The target is an Lrp/AsnC family transcriptional regulator from Rhizobium.

Target sequence: MLDERDRKLLDILQGDAGISVTALADAVALSVSACSRRIQRLEDSGHIARRIVVLDRRKMGVPTTVYALIKTAHHADEWIERFKRAITDIPEIVEAHRLTGNHDYILKIVLPSVEHYDVIYKTIVRRVELFDVAASISMEELKSGMAIPVGYAV

Starting minibinder sequence: SKEEEENKKYSEQVLIIAKLLKNRFEEKGFEVIVKTEDTGGNSFSVSVSPDYEKKIATIVIRIPL

Folding the sequences together gives this model.
Amino acid sequence: MLDERDRKLLDILQGDAGISVTALADAVALSVSACSRRIQRLEDSGHIARRIVVLDRRKMGVPTTVYALIKTAHHADEWIERFKRAITDIPEIVEAHRLTGNHDYILKIVLPSVEHYDVIYKTIVRRVELFDVAASISMEELKSGMAIPVGYAV
Amino acid sequence: SKEEEENKKYSEQVLIIAKLLKNRFEEKGFEVIVKTEDTGGNSFSVSVSPDYEKKIATIVIRIPL
């Protein structure tokens, strides 16, 4: 079970994983040793799943984001398996979901420019037949980040 | 205005994607049908719907007109 200090600790860590244990302990009003033990428990329980570094996509040369919505007539497991392999092998596809509703899949694609979208499309269709694909260019990033709200955890 | 500059920029980018997709499908022997739809606002997309049996691909360009 999580208490309020656990929630605050997790919230700070997911916003700044490079914070020192000393600074984190101060922020949650714990000793360094008590803070360290709580972090270890939260890692052992799996509340802290993994630690990652988030890169600036513009500095990494992929400032353009395109969302591709796909509607397919294929629902056989063999097609789905091939599709999953095809998108897994494409590093420009940074997120993919299977959806309910009018489209079956959404892909988030980061690119050097919109011209590069054609290269990604070509790479996918060499491996699987795509049917209806709609591409939308991200015009403005209104909210971004990987932070999970901590208030629902018990 | 800022809105007019954005409409021109993103309409041009959507048209670039449409042209590249059209060329790709023509190289594969498809007949390509291009349609343009007015979004009535600040909205921009391009879709392609290939029919591999008939060798016809429909590209729909959605931009403010």

All structures and effects on binding described here are computed predictions, not measurements.

## Round 1

The binder takes three changes: Tyr10 to Arg, Gln13 to Leu and Phe44 to Leu. Together they are predicted to impair binding severely.

In the starting design, Tyr10 on the binder's first helix lies against target Ile137 and Met139 and hydrogen-bonds to the Met139 backbone. Nearby, binder Gln13 meets target Val114, while binder Phe44 reaches Met139 from a loop. The variant cannot be placed reliably on the target, but removing both aromatic rings around Met139 is a plausible cost. The starting design remains the running best.

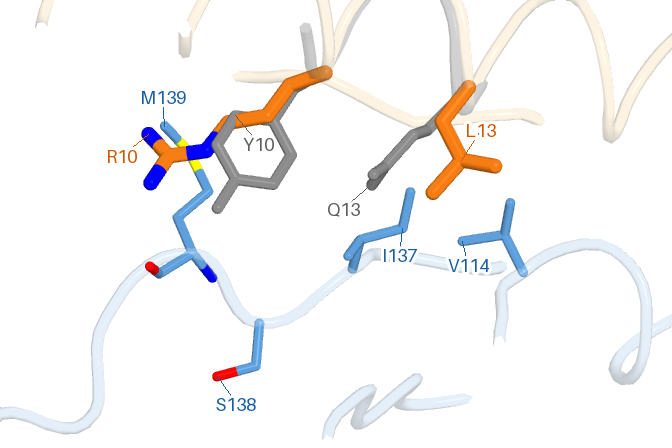
Tyr10 to Arg and Gln13 to Leu are overlaid on the earlier pose near target Val114, Ile137 and Met139, with old side chains gray, new ones orange and target residues blue. Only one of the repeated predictions is pictured each time, with dashes for its possible hydrogen bonds; the text counts only contacts that most of the models share.

## Round 2

Binder Leu20 to Arg is paired with Phe44 to Leu, and predicted binding is essentially unchanged.

On the helix, Leu20 rests against the target's acidic Glu115 and Asp118. Arginine keeps these contacts, adding a salt bridge to Asp118 and a hydrogen bond to the Glu115 backbone. Binder Leu44 only grazes target Ser136 and Met139. A gain and a loss may cancel, or both may be minor. Neither change is kept, though the result suggests that Leu44 alone does not explain round 1.

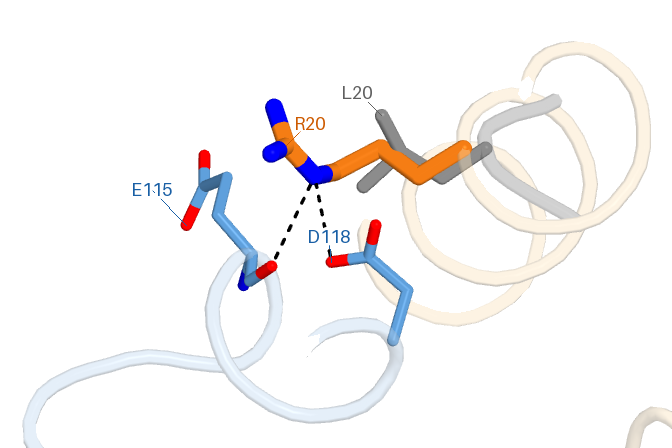
Leu20 to Arg is shown beside target Glu115 and Asp118.

## Round 3

This round changes binder Leu20 to Ile, Ser47 to Leu and Val48 to Glu. The variant underperforms the running best in silico and is dropped.

Ile20 and Leu47 keep their predecessors' partners. Val48, on the binder's second strand, forms a backbone hydrogen bond with target Val133 and leans on target Tyr121. Glutamate preserves both and adds a hydrogen bond to Tyr121, yet binder Phe25 loses contact with that ring and binder Ser49 loses its hydrogen bond to target Asp132. A charge may be costly in this largely nonpolar spot, although its effect is not isolated.

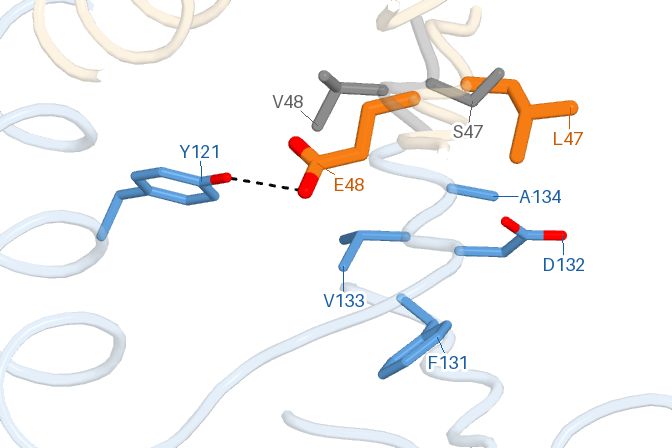
Val48 to Glu and Ser47 to Leu appear with target Tyr121, Asp132, Val133 and Ala134.

## Round 4

On its own, binder Leu20 to His performs on a par with the running best in silico.

Histidine sits against target Glu115 and Asp118 as leucine does. Elsewhere, binder Tyr52 gains contact with target Phe131, and binder Val48 loses contact with target Tyr121. Position 20 appears to accept a polar side chain without benefiting from it, and leucine stays.

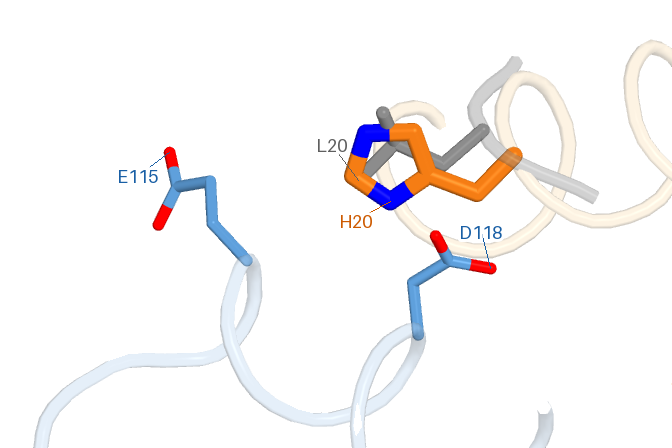
Leu20 to His is drawn next to target Glu115 and Asp118.

## Round 5

Binder Ile17 to His, Leu20 to Asn and Phe44 to Met come together, and the set is predicted to impair binding greatly.

Ile17 extends from the helix into a hydrophobic patch formed by target Val114, Tyr117 and Ile137. A polar imidazole would plausibly fit that patch poorly. Since positions 20 and 44 have tolerated other substitutions, suspicion falls on His17, but the modelled complex is too uncertain to confirm it. Nothing is carried forward.

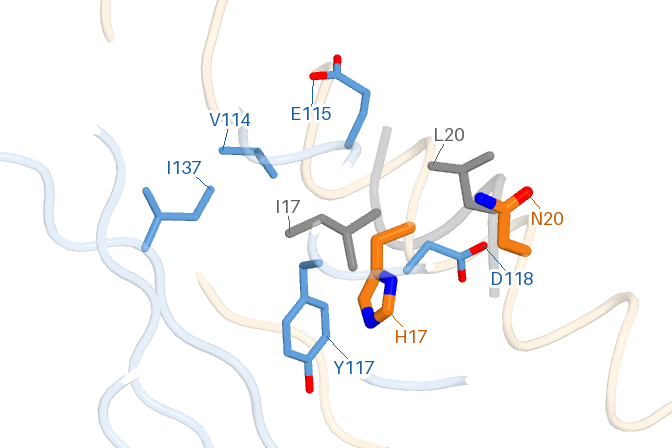
Ile17 to His and Leu20 to Asn are shown with target Val114, Glu115, Tyr117, Asp118 and Ile137.

## Round 6

The binder changes are Ile17 to Tyr, Leu20 to Ile and Tyr52 to Trp. This design underperforms by a wide margin in silico, so the running best stands.

No dependable arrangement of the complex emerges. Tyrosine may be too bulky for the space Ile17 fills. The loop residue Tyr52 normally touches target Glu129 and hydrogen-bonds to the backbone of target Leu130, and tryptophan might not reproduce that geometry.

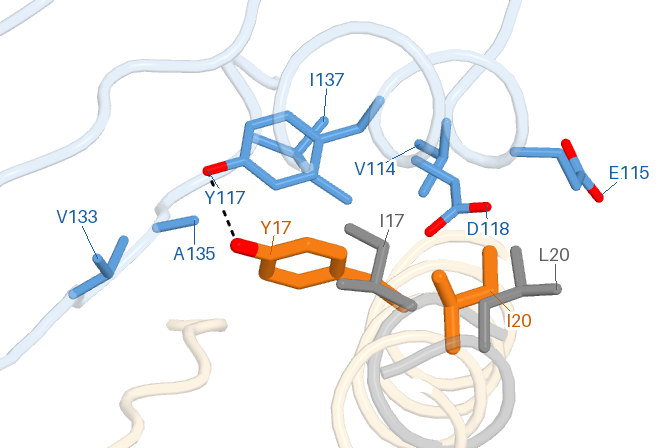
Ile17 to Tyr and Leu20 to Ile appear among target Val114, Glu115, Tyr117, Asp118 and Ile137.

## Round 7

Changing binder Val14 to Ala, Phe44 to Asp and Val48 to Ile is predicted to impair binding sharply, and the set is discarded.

The variant's position on the target is uncertain, leaving only the old contacts as a guide. Val14, on the helix, just brushes target Ile137, and alanine is shorter still. Aspartate puts a charge where a ring lay against target Met139, while Ile48 adds bulk near target Tyr121. Any of these could contribute.

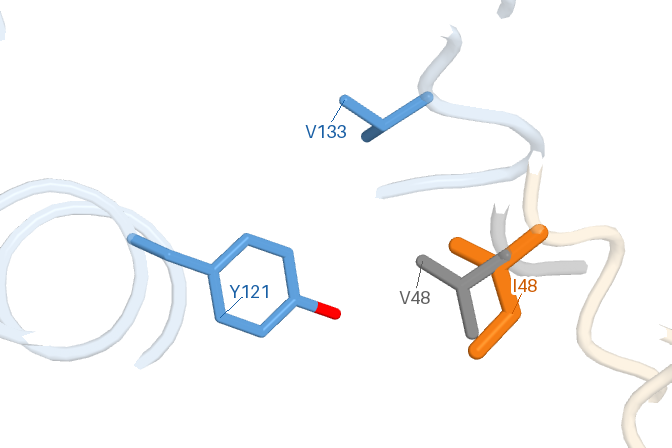
Val48 to Ile is drawn with target Tyr121 and Val133.

## Round 8

With Phe44 to Tyr and Ser47 to Asn, the binder underperforms the running best in silico. Neither change is retained.

The original residues contact target Met139 and Ala134, respectively, and the new contacts cannot be assigned with confidence. Asparagine is generally a poor strand former and might unsettle the pairing with the target's strand, but the added hydroxyl at position 44 could also be responsible.

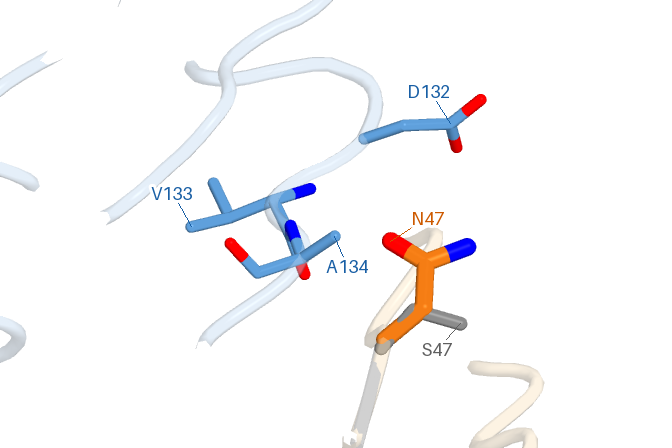
Ser47 to Asn is shown alongside target Asp132, Val133 and Ala134.

## Round 9

Binder Ile17 to Trp is combined with Ser45 to Ile. The pair is predicted to impair binding severely and is set aside.

Ser45, on the second strand, makes only glancing contact with target Ala135 and Ser136, whereas Ile17 is well seated among target Val114, Tyr117 and Ile137. Crowding by the large indole is a reasonable guess, though there is no trustworthy pose to check it against.

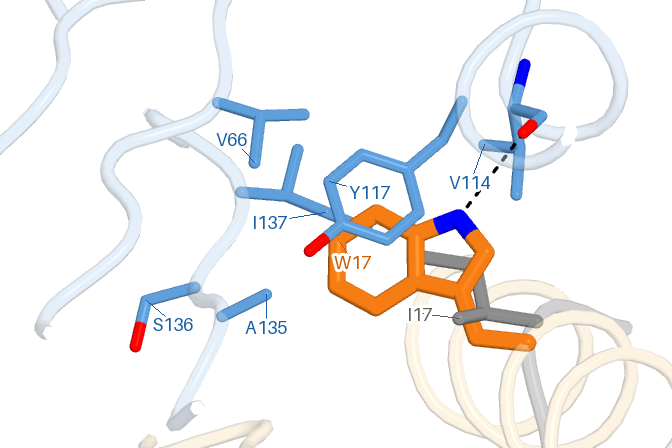
Ile17 to Trp appears with target Val66, Val114, Tyr117, Ala135 and Ile137.

## Round 10

Two changes fall on the binder's helix, Val14 to Ile and Arg24 to Leu. The variant outperforms the running best in silico and replaces it.

The longer Ile14 settles against target Ile137, which valine hardly reached, and binder Gln13 now touches Ile137 too. Arg24 had a salt bridge to target Asp118 but also held its positive charge near target Lys122. Leucine gives up the bridge and removes that repulsion while staying against target Tyr121 and Lys122. Fuller nonpolar contact and relief of the repulsion may both help, and their shares cannot be separated.

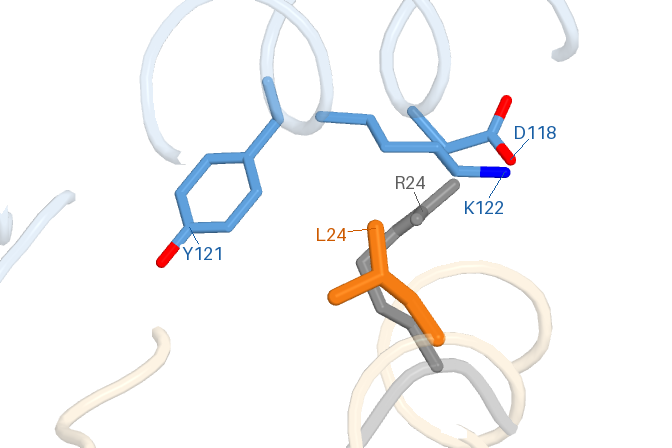
Arg24 to Leu is shown beside target Asp118, Tyr121 and Lys122.

## Round 11

A single change on the binder's second strand, Val46 to Phe, is predicted to impair binding.

The backbone hydrogen bond to target Ala135 survives, and the ring adds contact with target Tyr117 and Ala135. However, binder Gln13 loses target Ile137. The extra bulk may nudge the helix out of place, a reminder that added contact need not mean a better fit. Valine stays.

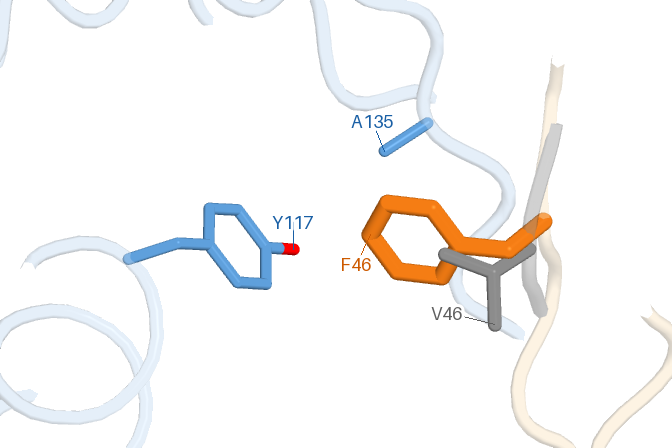
Val46 to Phe is drawn with target Tyr117 and Ala135.

## Round 12

Binder Leu24 to Ala underperforms the running best in silico, so leucine is retained.

Alanine still touches target Tyr121 but no longer reaches Lys122. Farther away, binder Val48, Ser49 and Tyr52 lose their respective interactions with target Tyr121, Asp132 and Glu129, although binder Pro50 gains contact with Asp132. Being uncharged is apparently not enough at position 24, where leucine's size also seems to matter.

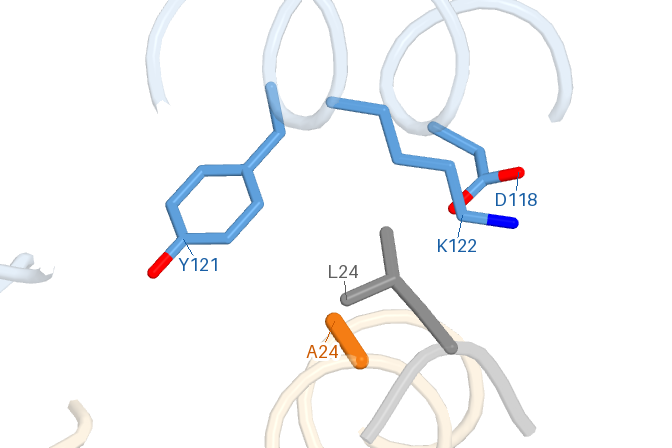
Leu24 to Ala appears next to target Asp118, Tyr121 and Lys122.

## Round 13

Binder Val46 to Ile and Tyr52 to Ser together leave predicted binding about level, and the running best is unchanged.

Ile46 keeps the backbone hydrogen bond to target Ala135 and now also rests against that residue. Ser52 gives up tyrosine's interactions with target Glu129 and the Leu130 backbone, and binder Ser49 loses its bond to target Asp132. Meanwhile, binder Phe25, Phe30 and Pro50 close in on Leu130, which may compensate.

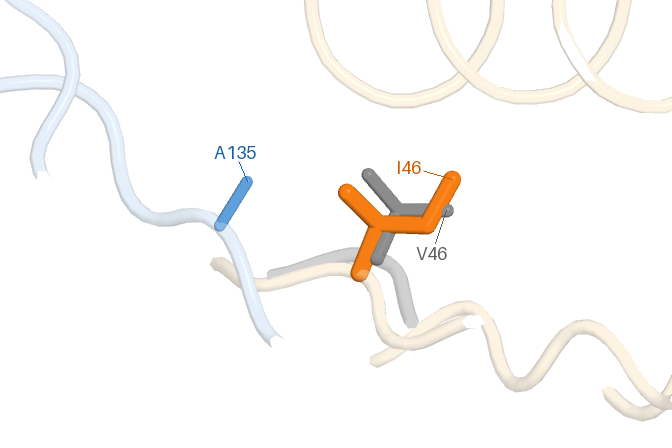
Val46 to Ile is shown with target Ala135.

## Round 14

The binder receives Tyr10 to His, Ile17 to Leu and Val48 to Thr. In silico it underperforms heavily, and none of the changes is kept.

Its placement on the target is unresolved. Each change looks modest, but histidine shortens the ring beside target Met139, leucine alters the branching against target Val114, Tyr117 and Ile137, and threonine brings a hydroxyl near target Tyr121. Several small mismatches may add up.

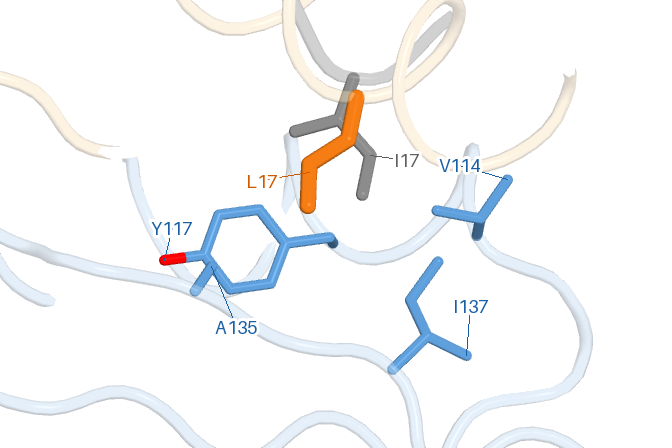
Ile17 to Leu is drawn among target Val114, Tyr117, Ala135 and Ile137.

## Round 15

Leu21 to Gln, on the binder's helix, is predicted to improve binding, and this variant becomes the running best.

Leucine at this stage touches target Tyr117 and Tyr121, while glutamine touches only Tyr121. The gain belongs to this change alone, but the contacts do not explain it.

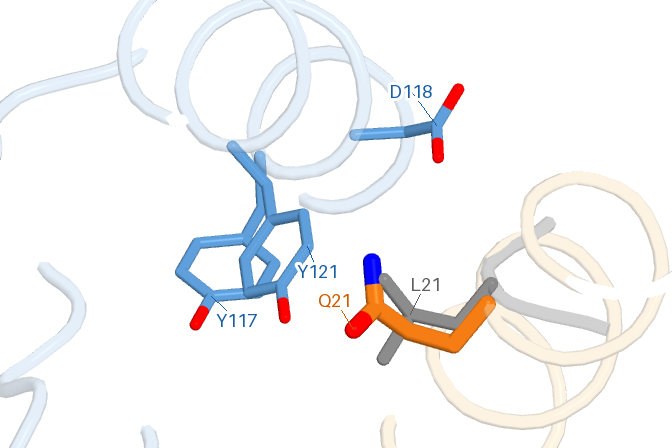
Leu21 to Gln appears with target Tyr117, Asp118 and Tyr121.

## Round 16

Binder Phe25 to Tyr, Lys28 to Leu and Glu31 to Lys are made together. The design outperforms the running best in silico, and all three are kept.

On the helix, Tyr25 preserves the ring contact with target Tyr121 and adds a hydrogen bond to it, while binder Gln21 loses contact with that residue. Positions 28, on the helix, and 31, on the first strand, have no consistent target contact before or after. The new hydrogen bond is the most visible explanation, but indirect effects from the other changes remain possible.

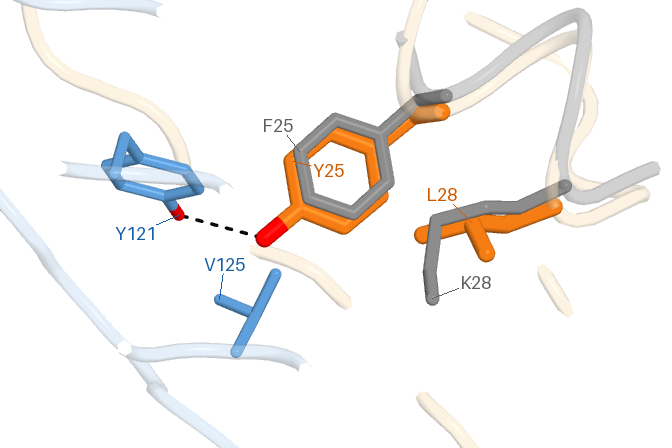
Phe25 to Tyr and Lys28 to Leu are shown with target Tyr121 and Val125.

## The resulting design

The overall best carries Val14 to Ile, Leu21 to Gln, Arg24 to Leu, Phe25 to Tyr, Lys28 to Leu and Glu31 to Lys. It far outperforms the starting design in silico, and its interface is modelled with confidence.

Final sequence: SKEEEENKKYSEQILIIAKLQKNLYEELGFKVIVKTEDTGGNSFSVSVSPDYEKKIATIVIRIPL

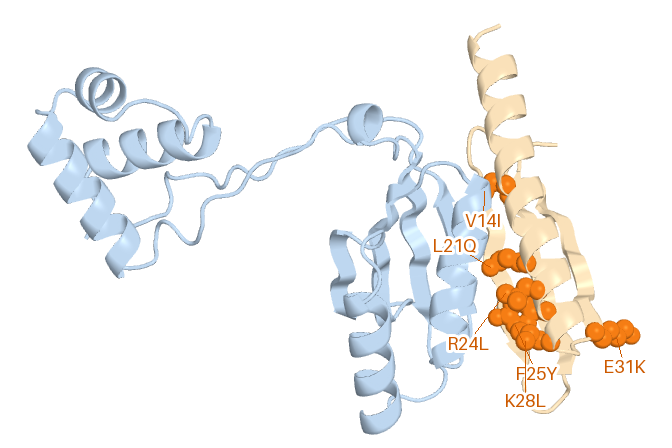
The whole final complex shows the target in pale blue and the binder in pale orange, with side chains that differ from the start as orange spheres.

## What the target wants

The predictions favor a binder that pairs a strand with the target, through backbone hydrogen bonds from binder Val46 and Val48 to target Ala135 and Val133, and lays a helix over the adjoining nonpolar surface.

Around target Val114, Tyr117, Ile137 and Met139, they favor aromatic Tyr10 and branched, hydrophobic Ile14 and Ile17 on the binder. Around target Tyr121 and Lys122, they favor compact Val48, a sizeable uncharged residue such as Leu24, a hydrogen-bonding ring such as Tyr25, and glutamine over leucine at position 21. Binder position 20 is more forgiving, and Leu44 and Ser52 each appear in a variant with little predicted effect.

The clearest things to avoid are alanine at binder position 24 and phenylalanine at 46, each tested alone. Every variant that replaces binder Tyr10, Ile17 or Val48 also underperforms in silico. Those replacements always come with other changes, so the evidence is indirect, but the predictions favor leaving all three in place.